Q: How does a small protein hold on to a mostly greasy patch of helices and loops that also carries arginines and a tyrosine? That is the problem posed by this site on the hybrid sensory histidine kinase TorS from Gemmataceae.

The target sequence, possibly a single domain, is: MSEAPGVLLIDPDPVERDRLRRELEERGWRVCVAEDAAAAVRLCEERPAEFRAAVVDLQLPGLQGARVLAGLGAVAPALARVAMSAGLAPYSVAAFRRLTRTPLLAKPVHAADLDSVLGELVAATV

The starting 81-residue minibinder is: SRREREARRIARRAAESAGLDVERFIVDDIEIEDDVTTVYFETSDGSNNAAVIDGNKVLLITLYPDGVVAFFPFTKDALLQ

A model of the two together, with the target as the first chain:
């Protein structure tokens, strides 16, 4: 019997964070939440094998979202990473995807779209 | 073209303003769609970069060799003065 895949969700908006967590859990994901960069990195350091993917809001205070993505890559190199953003124009989203090869979802993020992206990323890392 | 030459200049100045070493400045591609121009380029430190130019708004996205990603917002006016 396999455990549900673990996902770390980093989103500073408690309403959006709670909605996404619940909707992803309804779709079979095991979700752990973090409200900021420091909490996310600590969770990955303390629980190095627990998560298959991380979902990171790039609009963390300041421009810290991108730094969180890099920090997670350093402490958990096998962790699949997905970004979310409200503040990037469509061509900046496209440039980010092309430059970094990181999936990025424009807010408002629907749980179905996130589920699909996460499913593809987790399957690819088998 | 004149747009591409201007875009290269803007991208170089954005990288300079962000503190990147532009002694080596290699443009890999320029995409123009609608009124938005995106310059993809490499800098001397081994970073890969995209400068997104939309009117007076410029966003530099930098992927450093260690995997860190940074965002640097500018205005075209500030970069070209």
């Amino acid at each position: 019997m396999s455990e549900a895949p673990g996902v770390l969700l980093i989103d500073p908006d408690p309403v959006e964070r709670d909605r996404l967590r619940r909707e992803l859990e309804e779709r079979g994901w095991r979700v752990c939440v973090a409200e900021d960069a420091a909490a996310a990195v600590r969770l990955c350091e303390e629980r190095p094998a627990e998560f298959r993917a991380a979902v990171v809001d790039l609009q963390l205070p300041g421009l810290q979202g991108a730094r969180v993505l890099a920090g997670l890559g350093a402490v958990a190199p096998a962790l699949a990473r997905v970004a979310m953003s409200a503040g990037l124009a469509p061509y900046s989203v496209a440039a980010f995807r092309r430059l970094t090869r990181t999936p990025l979802l424009a807010k408002p993020v629907h749980a179905a779209d996130l589920d699909s992206v996460l499913g593809e990323l987790v399957a690819a890392t088998v | 073209s004149r747009r591409e030459r201007e875009a290269r200049r803007i991208a170089r100045r954005a990288a300079e303003s962000a503190g990147l070493d532009v002694e080596r400045f290699i443009v890999d591609d320029i995409e123009i769609e609608d009124d938005v121009t995106t310059v993809y380029f490499e800098t001397s430190d081994g970073s890969n970069n995209a400068a997104v130019i939309d009117g007076n708004k410029v966003l530099l996205i930098t992927l450093y060799p260690d995997g860190v990603v940074a965002f640097f917002p500018f205005t075209k006016d500030a970069l070209l003065q």

A: The binder offers a row of strands. Its Ile61, Leu63, Val69 and Phe71 meet nonpolar surface around the target's Phe96 and Leu99, its Asp29 and Glu31 pair with the target's Arg98, and several side chains gather at the target's Tyr91. All structures and outcomes here are predicted by a model, and none is measured. Each trial is compared with the working design, the best so far, and every substitution is in the binder.

Q: The first trial changes Tyr40 to Trp and Ile61 to Ser. Tyr40 rests against the target's Ala95 and Arg98, and Ile61 against its Ala95, Phe96 and Leu99. What happens?

A: The modelled interaction gets weaker. Trp40 additionally reaches the target's Leu99, but Ser61 only grazes that residue, and binder Asp29 loses its salt bridge. Stripping nonpolar cover from the target helix probably costs more than the larger ring adds.

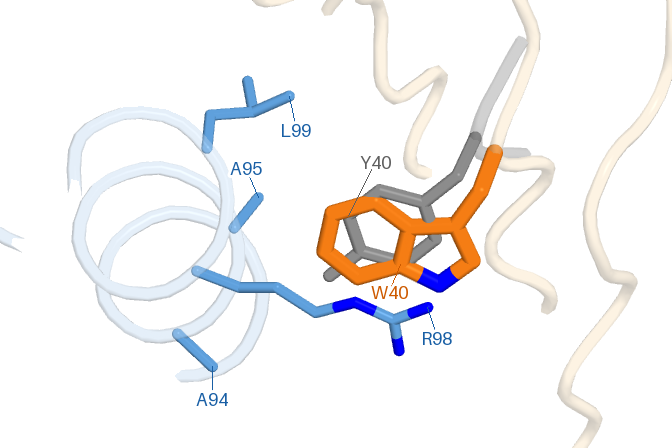
Tyr40 to Trp near the target's Ala95, Arg98 and Leu99, with the old side chain gray, the new one orange and target residues blue. Dashes in these pictures mark polar contacts in a single prediction; a bond that most other predictions lack is treated as absent in the text.

Q: What about Tyr40 to Glu, together with Glu33 to His on the first strand, where Glu33 lies against the target's Tyr91?

A: Computed binding is about unchanged. His33 keeps that contact and Glu40 forms a salt bridge with the target's Arg98, while binder Asp34 loses its hydrogen bond to Tyr91. The new charge pair may offset the missing ring.

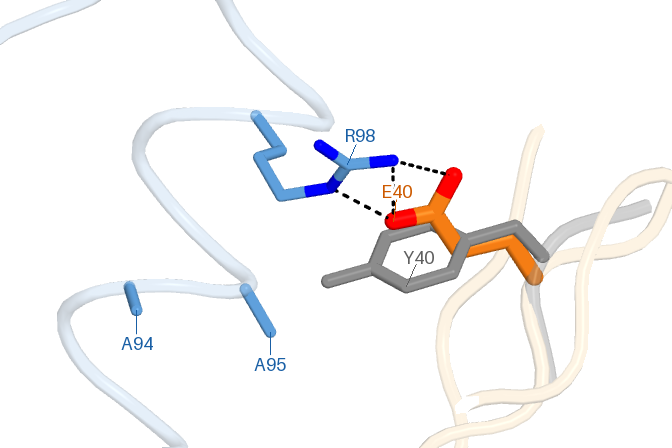
Tyr40 to Glu beside the target's Ala95 and Arg98.

Q: And Tyr40 to Lys, with Asn48 to Gln? Asn48 just brushes the target's Leu99.

A: This variant ranks far lower, and the model cannot place it reliably. Lysine would put a positive charge beside the target's Arg98, so repulsion is a plausible cause, though Gln48 may contribute.

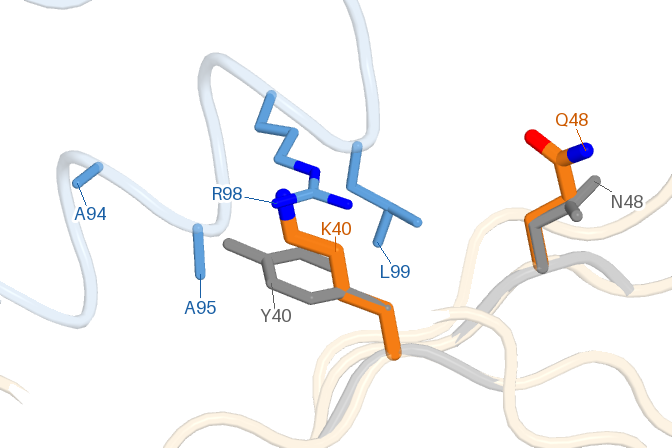
Tyr40 to Lys and Asn48 to Gln, overlaid on the earlier pose, near the target's Ala95, Arg98 and Leu99.

Q: Next come Ala50 to Ile, Thr62 to Ser and Phe71 to Val. The first two skim the target's Leu99, Ala50 also its Ala95, while Phe71 sits against its Ala66, Leu88 and Phe96.

A: The calculation strongly disfavors them and gives no dependable arrangement of the complex. Shrinking Phe71 could leave a hydrophobic hollow unfilled, and Ile50 could crowd the interface, but their effects cannot be separated.

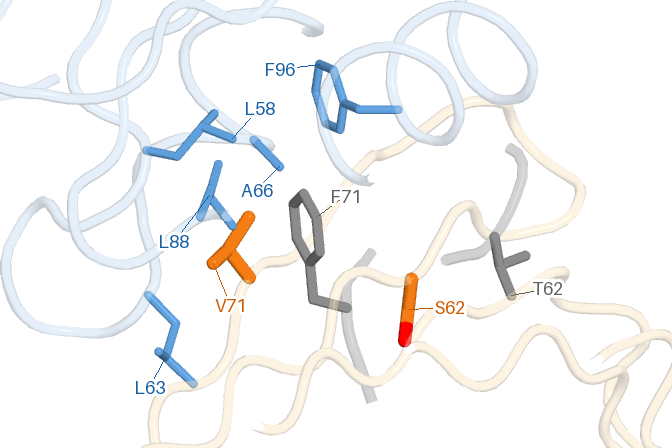
Phe71 to Val and Thr62 to Ser, with the target's Ala66, Leu88 and Phe96.

Q: Suppose Glu31 goes to Tyr, Asn49 to Trp and Leu59 to Ala. Glu31 pairs with the target's Arg98, Asn49 is at the fringe of its Leu99, and Leu59 grazes its Leu88 and Ser92.

A: Computed binding drops sharply, and the placement becomes uncertain. Tyrosine cannot keep the salt bridge, which may matter, as may the bulk of Trp49.

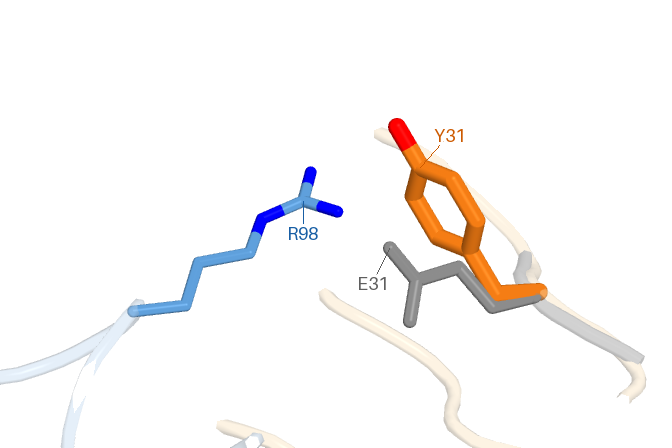
Glu31 to Tyr, overlaid on the earlier pose, beside the target's Arg98.

Q: How about Asp21 to Ile, in a loop with no lasting target contact, and Asn48 to Pro, at the margin of the target's Leu99?

A: The ranking holds about level. Ile21 stays clear of the target and Pro48 remains marginal, so both positions seem to contribute little.

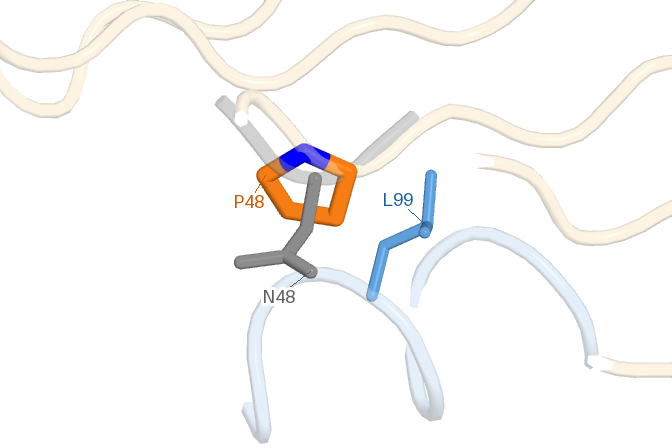
Asn48 to Pro near the target's Leu99.

Q: On the fifth strand, Val68 touches the target's Ala70. What if Val68 becomes Ile while Phe71, against the target's Ala66, Leu88 and Phe96, becomes Val?

A: The design ranks worse. Ile68 preserves its contact, but Val71 hardly reaches Phe96 and leaves the other partners behind. Both variants with Val71 do poorly, suggesting that this spot needs the reach of a large side chain.

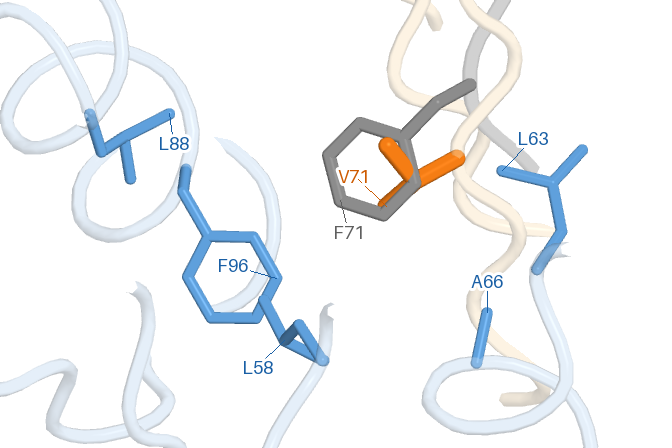
Phe71 to Val among the target's Ala66, Leu88 and Phe96.

Q: Now Asp29 to Ala and Val52 to Ser. Asp29 lies along the target's Arg98 and pairs with its charge, and Val52 leans on its Tyr91.

A: There is little change in the modelled interaction. Ala29 gives up the salt bridge, while Ser52 still meets Tyr91. Binder Asp54 now touches and hydrogen bonds to that tyrosine as Glu33 and Asp34 let go, and Ile61 leaves the target's Ala95. Gains may balance losses, with binder Glu31 still available to Arg98.

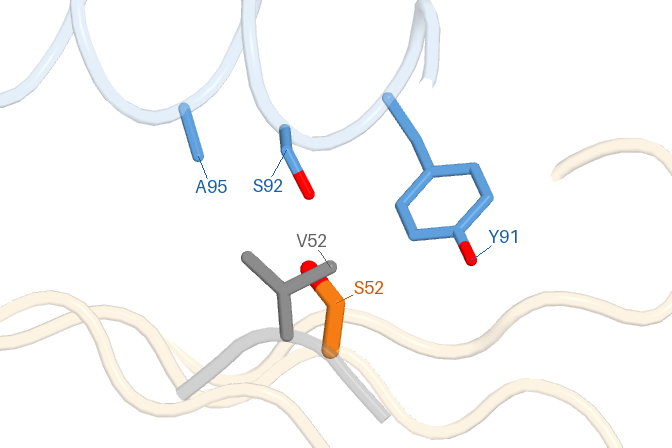
Val52 to Ser near the target's Tyr91, Ser92 and Ala95.

Q: What if that same Asp29 becomes Glu, and Asp77, on a helix without steady target contact, also becomes Glu?

A: The calculation has no clear preference. Glu29 keeps the salt bridge, Glu77 stays away, and binder Ile61 picks up the target's Ser92. Either acid appears to serve at position 29.

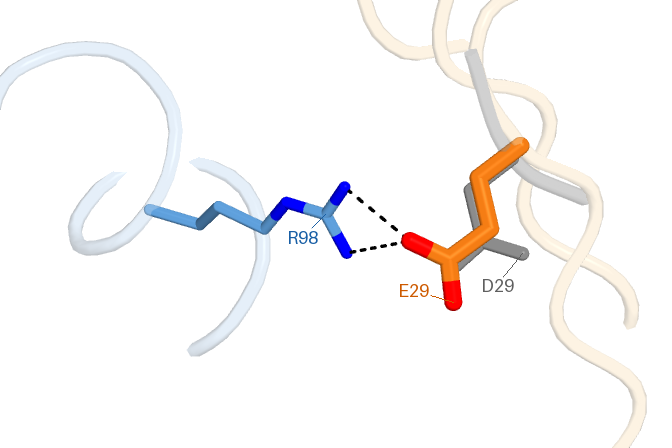
Asp29 to Glu beside the target's Arg98.

Q: Take Thr62 to Phe and Val69 to Glu. Thr62 lightly touches the target's Leu99, and Val69 rests on its Phe96 and Thr100.

A: The pair ranks much worse, with no trustworthy structure for the complex. Burying a carboxylate against Phe96 would cost it its surrounding water, a likely penalty, although the bulky Phe62 could also interfere.

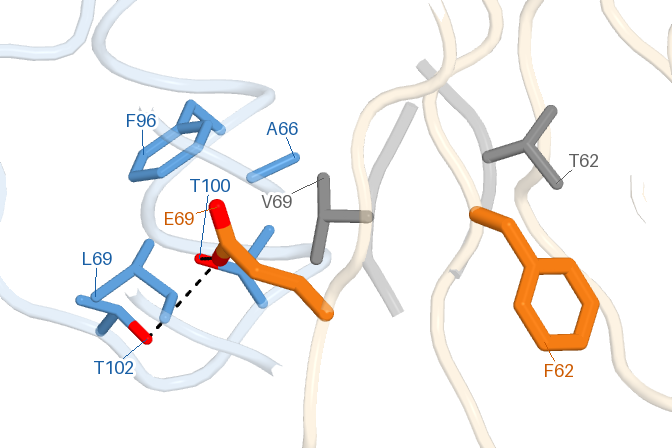
Val69 to Glu and Thr62 to Phe, with the target's Ala66, Phe96 and Thr100.

Q: Ile61 and Phe71 both contact the target's Phe96 and nearby nonpolar residues. What follows from Ile61 to Glu and Phe71 to Tyr?

A: Computed binding goes down steeply, and the model settles on no clear fit. Both substitutions bring polar groups into a greasy area that probably offers them few partners. Either could be responsible.

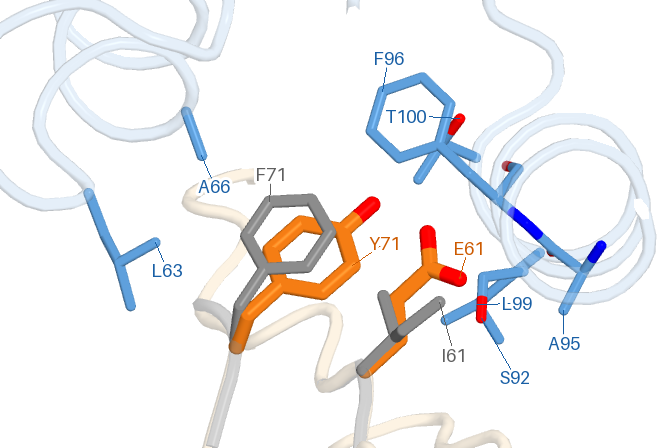
Phe71 to Tyr and Ile61 to Glu, overlaid on the earlier pose, around the target's Ala66, Phe96 and Leu99.

Q: Then Leu59 to Gln, at the edge of the target's Leu88 and Ser92, with Val69 to Pro, where valine meets its Phe96 and Thr100?

A: The modelled interaction gets stronger, and this becomes the working design. Gln59 remains peripheral, while Pro69 sits against the target's Ala66 and Phe96. Binder Ile61 gains the target's Ser92, binder Leu63 its Thr100, and binder Val68 its Ala66. The compact proline ring may let the strands settle closer, though Gln59 could share the credit.

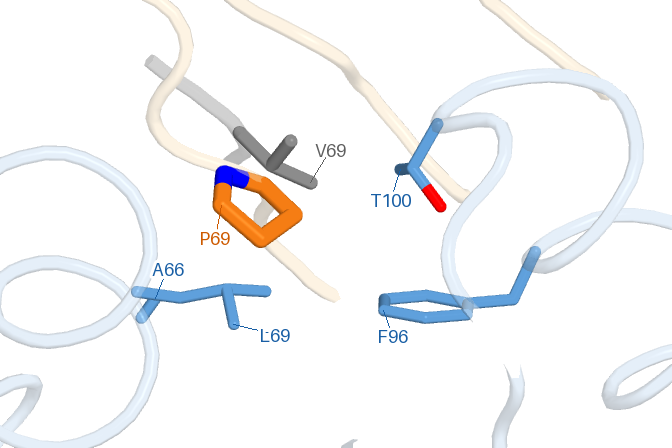
Val69 to Pro near the target's Ala66, Phe96 and Thr100.

Q: From there, consider Glu31 to Gln, Tyr40 to Asn and Leu63 to Ile. Glu31 pairs with the target's Arg98, Tyr40 now covers its Ala95, Arg98 and Leu99, and binder Leu63 touches its Thr100.

A: These are heavily disfavored by the calculation, which leaves the binder's position in doubt. Arg98 would lose an acidic partner and a neighboring ring, and Asn40, unlike Glu40, offers no charge in exchange. That is a plausible reason, but the branching of Ile63 may matter too.

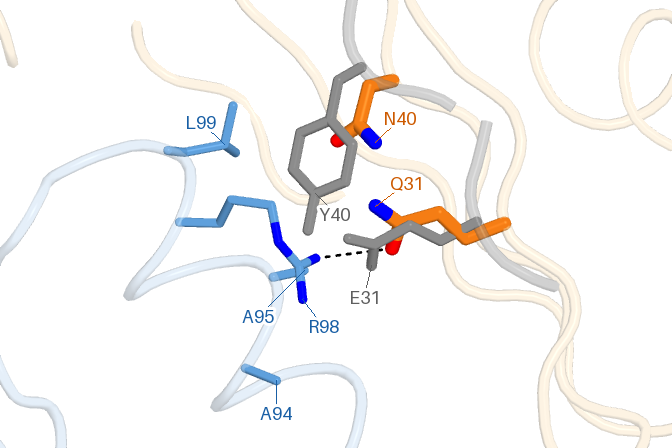
Tyr40 to Asn and Glu31 to Gln, with the target's Ala95, Arg98 and Leu99.

Q: What about Asp29 to Glu, again at the target's Arg98, with Pro69 to Leu, replacing the ring against its Ala66 and Phe96?

A: Computed binding goes down. Glu29 retains its contacts, and Leu69 even adds the target's Thr100. However, binder Tyr40 loses the target's Leu99, Ile61 its Phe96, and Leu63 its Thr100. Since Glu29 is tolerated earlier, the likelier cause is the longer leucine propping its neighbors away.

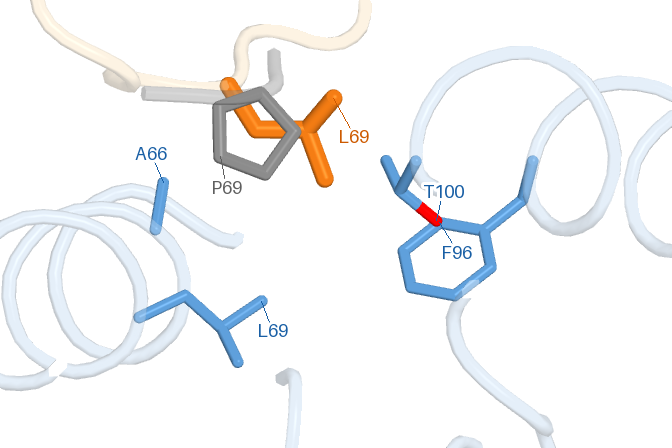
Pro69 to Leu near the target's Ala66, Phe96 and Thr100.

Q: Neither Ile32 nor Ala70 of the binder has a persistent target contact. How do Ile32 to Phe and Ala70 to Glu fare?

A: They rank higher and are carried forward. Phe32 still makes no steady contact, but Glu70 lies against the target's Leu63. Binder Asp54 reaches the target's Pro90, and Gln59 hydrogen bonds to the backbone of its Gly87 and Ala89, though Tyr40 slips off its Leu99. A firmer hold on that target loop may explain the gain, but which substitution brings it about is unclear.

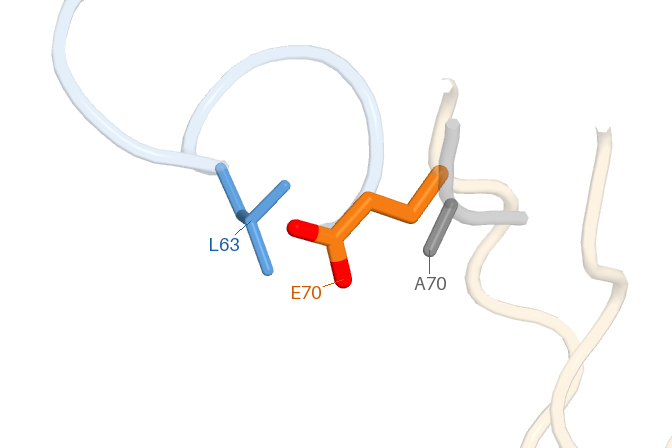
Ala70 to Glu beside the target's Leu63.

Q: Next are Arg24 to Thr, Glu33 to Lys and Thr38 to Ile. Arg24 is in a loop without stable target contact, Glu33 lies on the target's Tyr91, and Thr38 skims its Ala95.

A: The calculation favors this set, so all three join the working design. Thr24 stays uninvolved, Lys33 rests on Tyr91, and Ile38 lightly touches Tyr91 and Ala95. Extra nonpolar surface near the tyrosine might help, but the contacts change too little to explain the result.

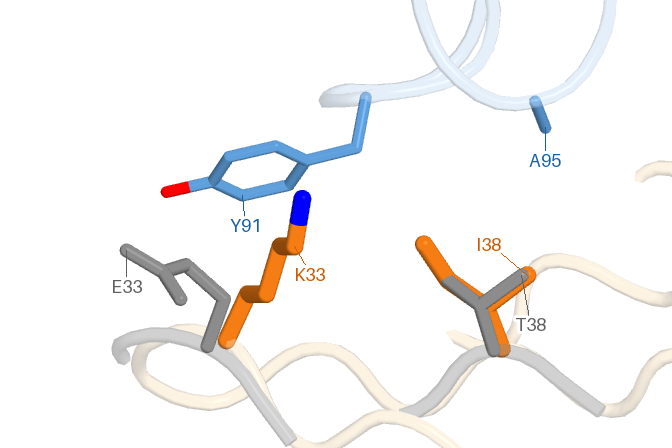
Glu33 to Lys and Thr38 to Ile near the target's Tyr91 and Ala95.

Q: And Lys33 to Arg, at the target's Tyr91, with Pro69 to Glu, at its Ala66 and Phe96?

A: The modelled interaction gets much weaker. Arg33 keeps Tyr91, while Glu69 lies on the target's Phe96 and Thr100 and leaves its Ala66. Binder Gln59 loses its bond to the target's Gly87 and its packing on Ala89, and Val68 loses the target's Arg67. Both trials with Glu69 fare badly, pointing to a charge on nonpolar surface as the likely problem.

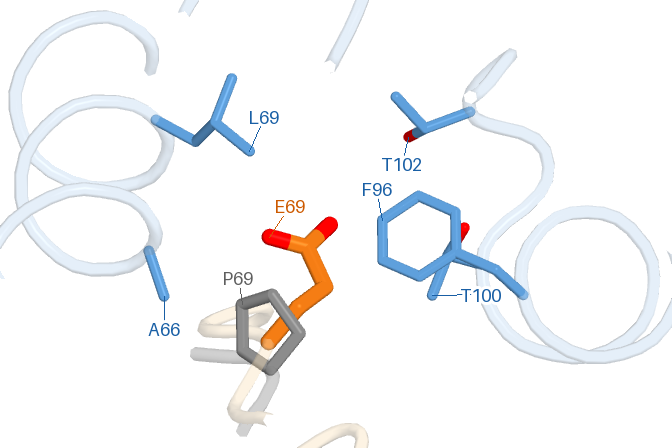
Pro69 to Glu near the target's Ala66, Phe96 and Thr100.

Q: Which design is best overall?

A: The one combining Arg24 to Thr, Ile32 to Phe, Glu33 to Lys, Thr38 to Ile, Leu59 to Gln, Val69 to Pro and Ala70 to Glu. It ranks far better than the start, and its interface is confidently predicted.

Its sequence is: SRREREARRIARRAAESAGLDVETFIVDDIEFKDDVTIVYFETSDGSNNAAVIDGNKVQLITLYPDGVPEFFPFTKDALLQ

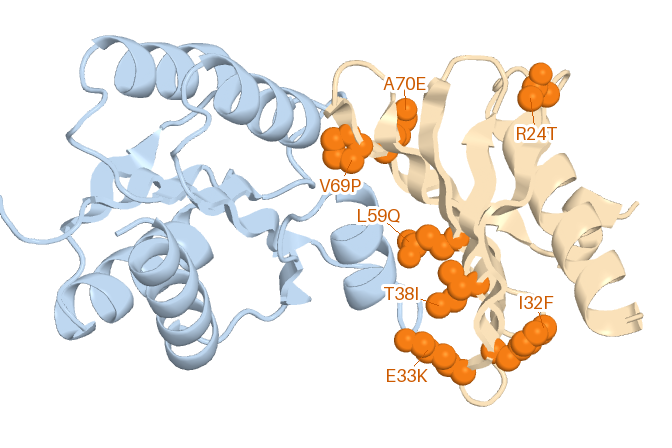
The whole final complex, with the target pale blue, the binder pale orange and side chains that differ from the start as orange spheres.

Q: So what does this target want from a binder?

A: The predictions favor a nonpolar center around the target's Phe96: binder Ile61 along the helix, a large Phe71 reaching the target's Leu58 and Leu88, and a compact Pro69 against its Ala66, with binder Leu63 and Val68 alongside.

At the rim, they favor acids facing the target's Arg98, where binder Glu31 seems harder to spare than Asp29, and tyrosine or glutamate at position 40. Binder Gln59 supplies hydrogen bonds to the target's Gly87, Ala89 and Ser92, while Lys33, Asp34 and Val36 surround its Tyr91.

Since the substitutions come in groups, individual roles remain inferences. Still, the predictions argue against polar side chains at binder position 61, glutamate or a longer leucine at 69, valine or an added hydroxyl at 71, and lysine at 40, next to the target's Arg98.